# Reviewing a minibinder against an ArsR family transcriptional regulator

The site on this bacterial ArsR family regulator poses a mixed chemical problem. Small helical side chains lie beside strands that offer both hydrophobic surface and backbone hydrogen-bonding groups, with arginines, a lysine and glutamates around them. A binder must cover the nonpolar parts while accommodating those charges.

Target sequence: MTRTQTVTGDSGAGTPVPDPQEDDKLARLAKALGHPARIRIIRTLLRRRTCIGCDIVEEIGLAASTTSEHLRILKEAGLIIGEIARPRVCYSLDPTAAKPLMDFLRGIEAGNPPRLPE

Starting binder, 92 residues: NRKERKREKIKQQLSNLEEMLDKEELDFMTLAIFLEFAQNFLYDAEELGDKKLIKHIKKFKKKVKKKLKEYLKEHGDEEEEEIFEEYLKYYQ

Co-folded model of the target and the binder:
Amino acid sequence: MTRTQTVTGDSGAGTPVPDPQEDDKLARLAKALGHPARIRIIRTLLRRRTCIGCDIVEEIGLAASTTSEHLRILKEAGLIIGEIARPRVCYSLDPTAAKPLMDFLRGIEAGNPPRLPE
Amino acid sequence: NRKERKREKIKQQLSNLEEMLDKEELDFMTLAIFLEFAQNFLYDAEELGDKKLIKHIKKFKKKVKKKLKEYLKEHGDEEEEEIFEEYLKYYQ
Repeated sequence: MTRTQTVTGDSGAGTPVPDPQEDDKLARLAKALGHPARIRIIRTLLRRRTCIGCDIVEEIGLAASTTSEHLRILKEAGLIIGEIARPRVCYSLDPTAAKPLMDFLRGIEAGNPPRLPE
Repeated sequence: NRKERKREKIKQQLSNLEEMLDKEELDFMTLAIFLEFAQNFLYDAEELGDKKLIKHIKKFKKKVKKKLKEYLKEHGDEEEEEIFEEYLKYYQ
């Protein structure tokens, strides 16, 4: 890992400048995932690899109303897409929606310095 | 028994959905999936032969359809209106 140092007027070894809008987006994505039921919904969508309608209630094992609230939270965060697969409505994952969070987490992992000998 | 448990589960879920419908402003996708829930409940209620439950579910469907029409009047576009009309034919 290259250690970044700020030098006068030089952008050649720059550390990314903080972006408050990116921070807010990351927080919203993380918050939307921060519930076991929503994790289960995501896992179900990943496993099925298809647009899923009301059948998801049975797979999740929660009441229809509770599941609908979780679906809306995920949709408002952009993690899932509501689709119309005529004549039905269904939900599917947006394959790109979690990319900013994934990149953030991978950056943490890759940026860890080697552990120093004690 | 199994039939009684199924009846009570439908009643409880229907009650919870009605509460959401009455107390929250719901978007198109949520209202549309409520119609799918209602259709599944109706199928089960018909298998049970429970005429009172069937009537209740049909009343709920009418309420959801009314909310969908109100949503479309305020927020809908041409595509959503076409989908809603197709939806109504399918969920008769």

The binder's first helix lies along target Ala64, Ser65 and Glu69. Its second spans target Cys54 and the strand bearing Val89, and its fourth reaches the loop containing target Arg86 and Pro87.

All structures and binding outcomes here are computed, and none is measured. Each design is compared with the parent sequence, meaning the best design up to that point.

## Design 1: E86Y

The binder bearing E86Y is predicted to engage the target less tightly than the parent sequence does. In helix 4, binder Glu86 packs against target Arg86 and forms a salt bridge with it. The variant has no reliable modelled pose, but losing that charge pairing is a plausible cause.

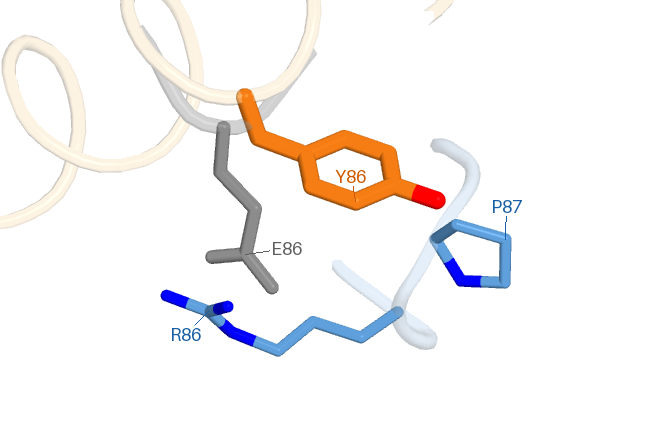
E86Y near target Arg86 and Pro87, with the old side chain gray, the new one orange and target residues blue. Dashes in these pictures mark polar contacts in a single prediction; the text goes by what most predictions agree on, which may be fewer bonds.

## Design 2: I33L

I'd call I33L a winner for predicted binding. Binder Ile33, in helix 2, rests on target Gly53 and Cys54, whereas leucine retains only Cys54. The contacts alone do not explain the gain, though moving the branch away from the backbone may improve the fit. I33L is carried forward.

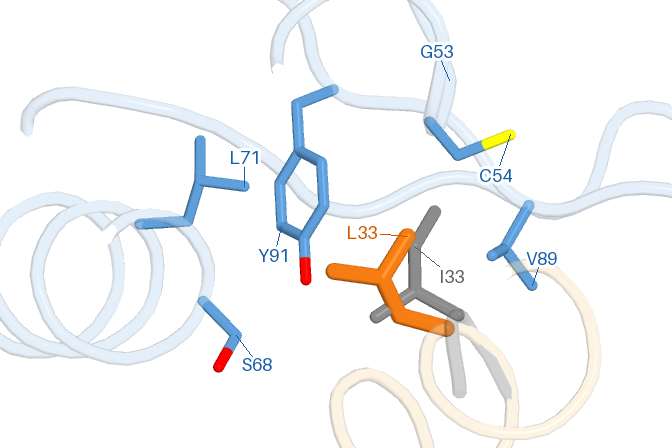
I33L beside target Gly53, Cys54 and Val89.

## Design 3: N16F and E86R

Together, N16F and E86R push predicted binding sharply downward. Binder Asn16, in helix 1, only grazes target Ser65, and binder Glu86 pairs with target Arg86. The variant cannot be placed with confidence. Phenylalanine may crowd the target helix and arginine may repel Arg86, but their effects cannot be separated.

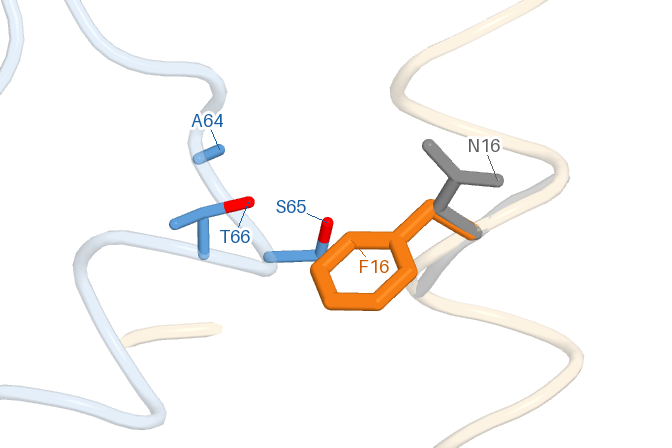
N16F overlaid on the earlier pose, near target Ala64, Ser65 and Thr66.

## Design 4: K23N

With K23N, the binder is expected to engage the target about as tightly as the parent sequence does. Neither lysine nor asparagine makes a lasting target contact from this helix 1 position, so the charge seems dispensable. The parent sequence keeps Lys23.

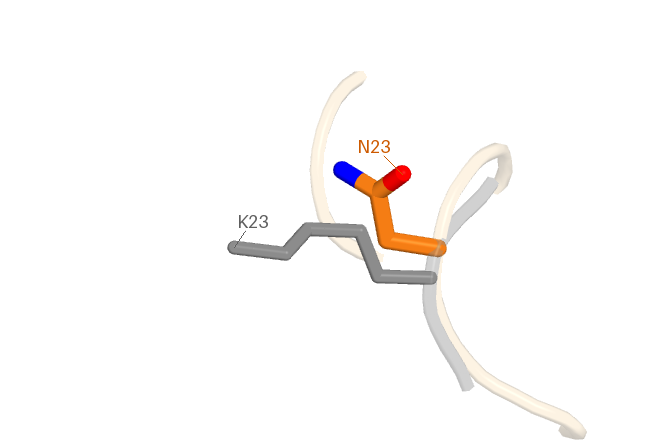
K23N, with no target residue close enough to draw.

## Design 5: L33R

I'd call L33R a heavy loser for predicted binding. Binder Leu33 packs against target Cys54, while the arginine variant yields no dependable pose. A long, charged side chain is probably costly to bury on this largely nonpolar patch.

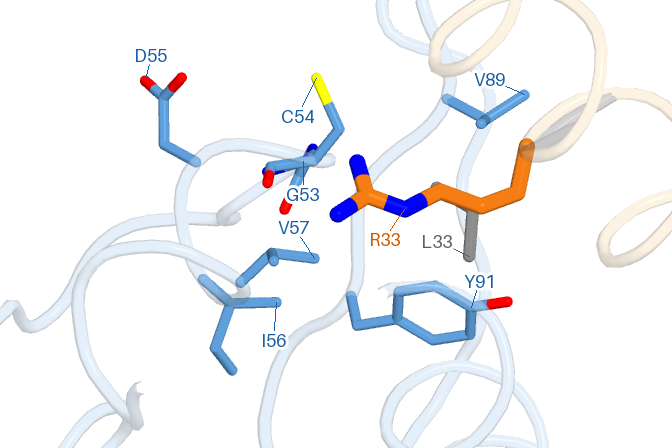
L33R overlaid on the earlier pose, near target Gly53, Cys54, Val89 and Tyr91.

## Design 6: L33H

L33H moves predicted binding downward. Histidine trades leucine's contact with target Cys54 for Gly53, Val89 and Tyr91, and hydrogen-bonds to the Val89 backbone. Binder Glu86 also stops packing against target Arg86. The new bond apparently fails to repay the burial of a polar ring and the lost packing, so Leu33 stays.

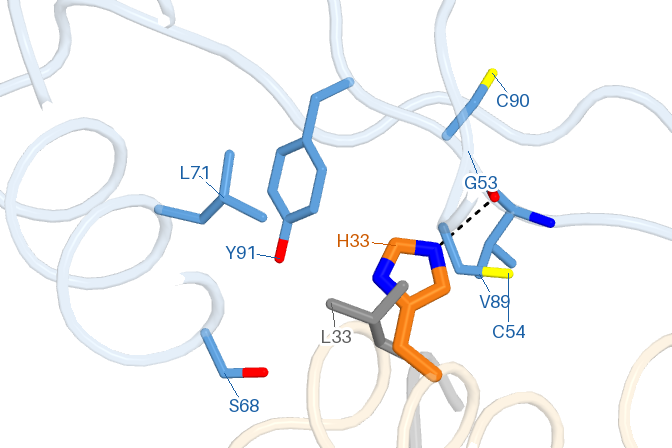
L33H among target Gly53, Cys54, Val89 and Tyr91.

## Design 7: K65L

The binder bearing K65L is modelled to engage the target more tightly than the parent sequence does. Binder position 65, in helix 3, has no persistent target contact with either side chain. Elsewhere, binder Met29 gains packing against target Ile84, and binder Ala32 loses it against target Val89. The effect looks indirect, perhaps a resettling of the binder's helices. K65L joins I33L in the parent sequence.

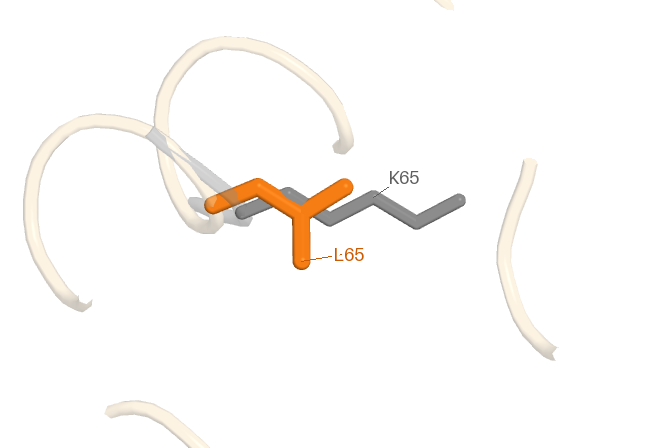
K65L, with no target residue near enough to show.

## Design 8: M29Q

I'd call M29Q roughly neutral for predicted binding. Binder Met29, in helix 2, lies across target Lys75, Gly82, Glu83, Ile84, Val89 and Tyr91. Glutamine gives up packing on Glu83 and Ile84 but hydrogen-bonds to the backbones of target Glu83 and Cys90, while binder Leu33 picks up target Tyr91. These gains may offset the lost packing. Met29 is retained.

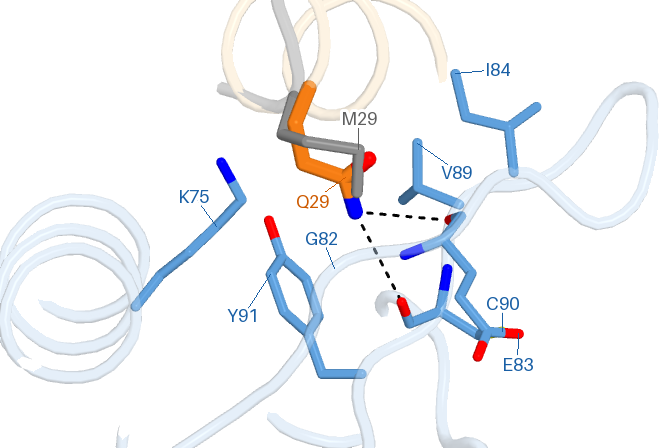
M29Q beside target Lys75, Glu83, Ile84, Val89 and Cys90.

## Design 9: A32P and Y90K

A32P with Y90K drives predicted binding far downward. Binder Ala32, in helix 2, skims target Ile84 and Val89, and binder Tyr90, in helix 4, rests on target Pro87. No trustworthy pose emerges for the variant. Proline could distort helix 2, while lysine removes an aromatic partner for Pro87; either or both may be responsible.

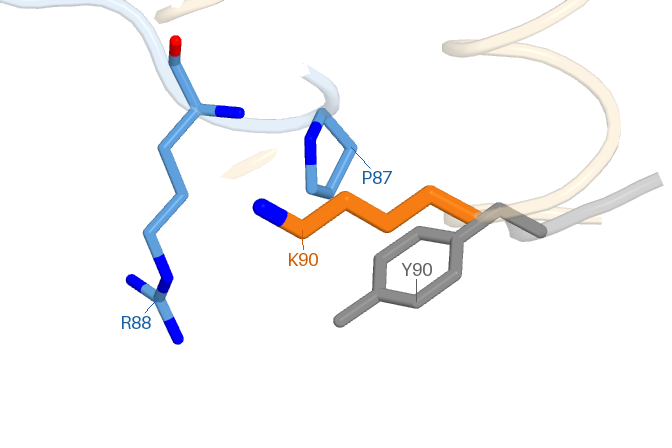
Y90K overlaid on the earlier pose, near target Pro87 and Arg88.

## Design 10: Y87K

The Y87K binder is predicted to hold the target less tightly than the parent sequence does. In helix 4, binder Tyr87 packs against target Pro87 and hydrogen-bonds to its backbone. Lysine keeps the bond but loses the packing, which suggests that the ring matters. It also brings positive charge toward an arginine-bearing stretch of the target.

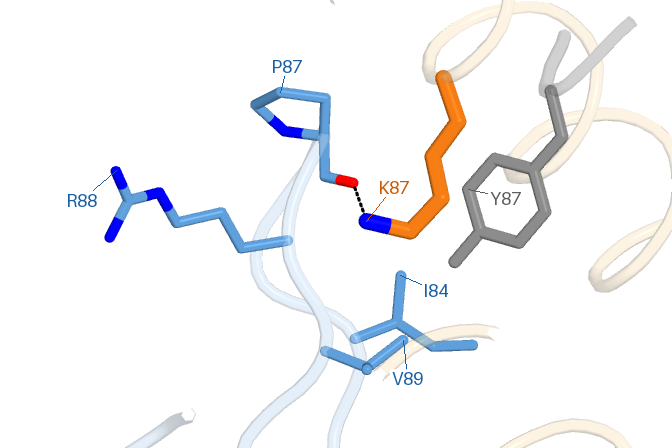
Y87K near target Ile84, Pro87, Arg88 and Val89.

## Design 11: N16Y

I'd call N16Y a major loser for predicted binding. Binder Asn16 just brushes target Ser65, and the tyrosine variant has no convincing pose. This substitution stands alone, so it supports the suspicion from Design 3 that an aromatic ring is too bulky here.

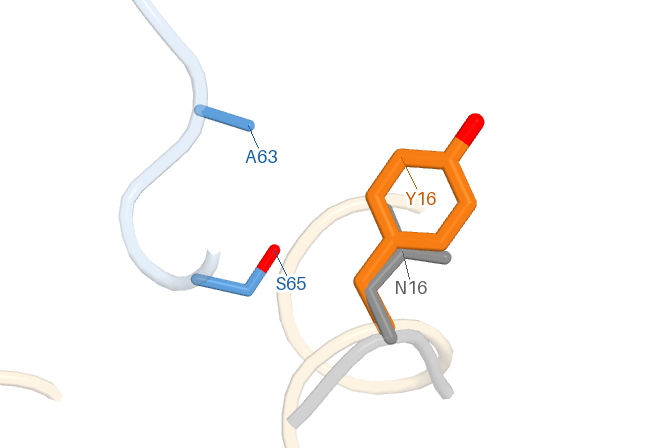
N16Y near target Ala63 and Ser65.

## Design 12: L33R

Basically, L33R pushes predicted binding steeply downward in the K65L background too. Binder Leu33 now nestles against target Cys54, Ser68 and Val89, and arginine again leaves the pose unresolved. The repeat strengthens the inference that this patch accommodates a buried positive charge poorly.

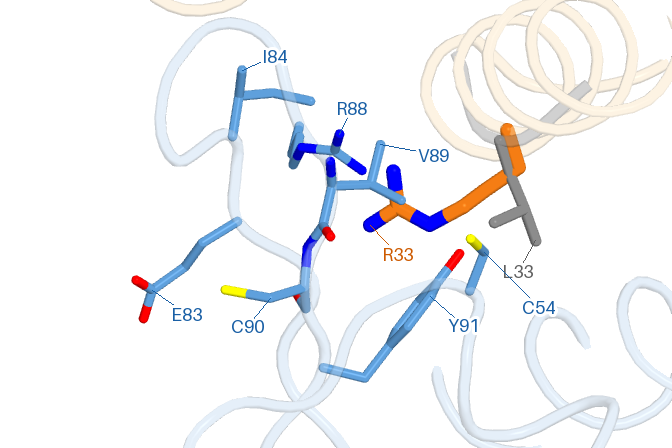
L33R overlaid on the earlier pose, near target Cys54, Arg88, Val89 and Tyr91.

## Design 13: L33W

The binder bearing L33W is expected to engage the target far less tightly than the parent sequence does. Tryptophan keeps target Cys54 and Val89, drops Ser68, reaches Gly53, Ile56, Leu71 and Tyr91, and hydrogen-bonds to the Val89 backbone.

The rest of the interface shifts. Binder Phe28 and Met29 lose target Ile84, and binder Tyr87 stops packing on target Pro87, although binder Ala32 and Glu79 gain target Val89 and Ile84, respectively. The large ring seems to make its contacts at the expense of the surrounding fit.

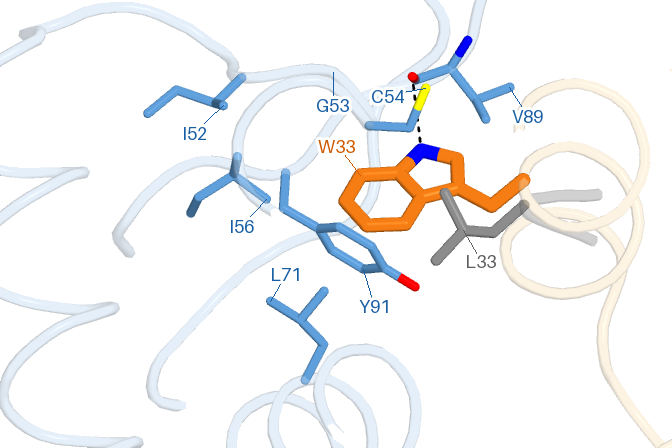
L33W among target Cys54, Ile56, Leu71, Val89 and Tyr91.

## Design 14: D27A and F37Y

I'd call D27A with F37Y a severe loser for predicted binding. Binder Asp27, in a loop, forms a salt bridge with target Lys75, and binder Phe37, in helix 2, covers target Cys54, Val57 and Ala64. The variant's placement is uncertain. Alanine cannot make the bridge, and tyrosine may force a hydroxyl into a tight space, but neither is tested alone.

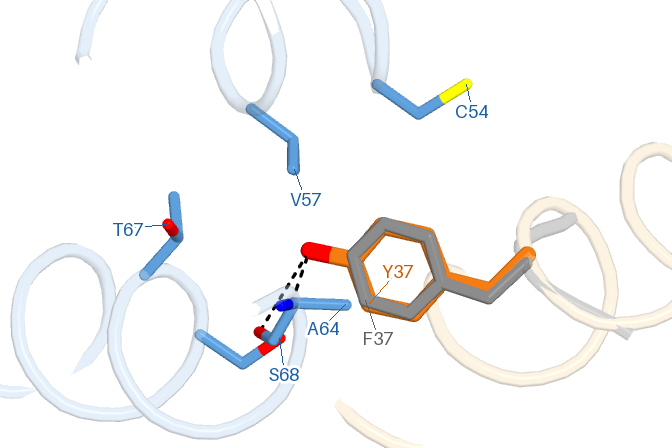
F37Y near target Cys54, Val57, Ala64 and Ser68.

## Design 15: Q13E and N16G

Q13E with N16G pushes predicted binding upward. In helix 1, binder Glu13 keeps glutamine's hydrogen bond to the target Ala64 backbone but no longer packs on target Ala63. Binder Gly16, like asparagine, only grazes target Ser65. A carboxylate may suit that backbone better, or glycine may relieve crowding, but the contacts do not settle the matter. Both substitutions are carried forward.

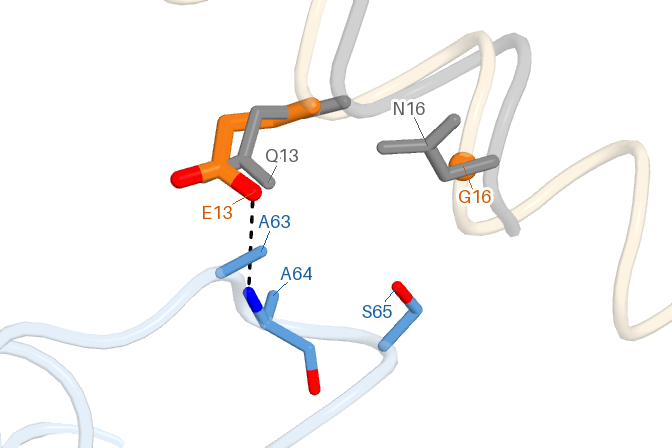
Q13E and N16G beside target Ala63, Ala64 and Ser65.

## Design 16: F37Q

With F37Q, the binder is modelled to engage the target about as tightly as the parent sequence does. Glutamine keeps phenylalanine's contact with target Cys54, loses Val57 and Ala64, and hydrogen-bonds to target Ser68. That bond may compensate for the lost packing, so a ring appears optional. Phe37 stays.

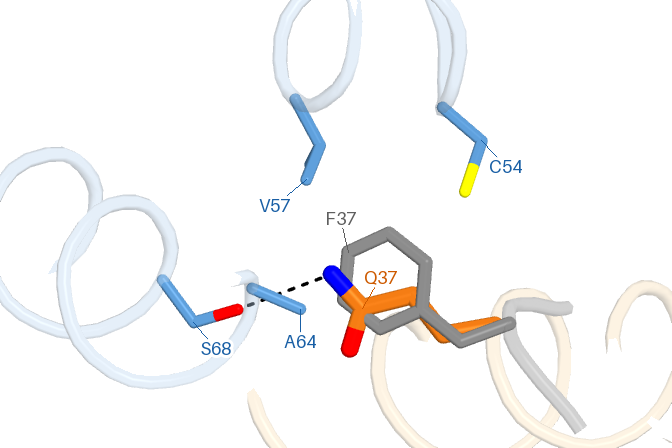
F37Q among target Cys54, Val57, Ala64 and Ser68.

## Design 17: E24L and E36M

I'd call E24L with E36M a loser for predicted binding. Binder Glu24, in a loop, forms a salt bridge with target Arg72 despite sitting near target Glu69; leucine merely brushes Glu69. In helix 2, binder Met36 keeps glutamate's packing on target Cys54 and Arg88 but replaces its hydrogen bond to the target Val89 backbone with nonpolar contact.

Binder Leu33 also shifts from target Cys54 to Val89 and Tyr91, and the binder's own Tyr91 takes over from Tyr87 in bonding to the target Pro87 backbone. The lost polar interactions may explain the decline, though neither substitution can be singled out.

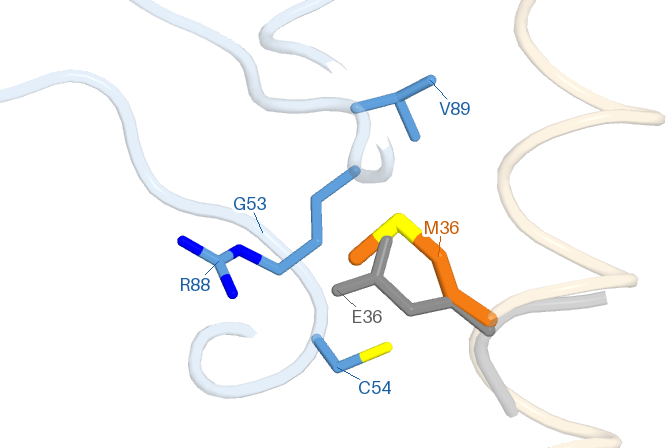
E36M near target Gly53, Cys54, Arg88 and Val89.

## The resulting sequence

Design 15 is the best overall, carrying Q13E, N16G, I33L and K65L. It is predicted to bind far better than the starting binder, with a confidently modelled interface.

Final sequence: NRKERKREKIKQELSGLEEMLDKEELDFMTLALFLEFAQNFLYDAEELGDKKLIKHIKKFKKKVLKKLKEYLKEHGDEEEEEIFEEYLKYYQ

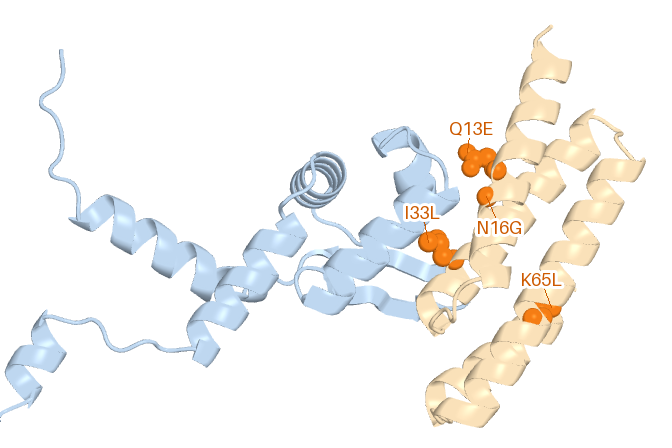
The final complex, with the target pale blue, the binder pale orange and side chains that differ from the start as orange spheres.

## What this target wants from a binder

The predictions favor a compact hydrophobic center. Binder position 33 does best with leucine against target Cys54, ahead of isoleucine, while histidine, arginine and tryptophan are best avoided. Binder positions 29 and 37 accept either their nonpolar side chains or, individually, a hydrogen-bonding glutamine.

Along helix 1, the favored arrangement has binder Glu13 bonding to the target Ala64 backbone, Leu17 and Met20 packing around target Ser65, and a small, nonaromatic residue at binder position 16. In helix 4, binder Tyr87 and Tyr90 cover target Pro87, with direct evidence for keeping the ring at 87. Away from the interface, leucine is preferred to lysine at binder position 65.

At the rim, the predictions favor keeping acids opposite the target's basic residues: binder Glu86 with Arg86, Glu24 with Arg72, Asp27 with Lys75, and Glu36 beside Arg88, where it also bonds to the target Val89 backbone. Only Glu86 is tested alone, so the others are less certain, as is the caution against proline in helix 2.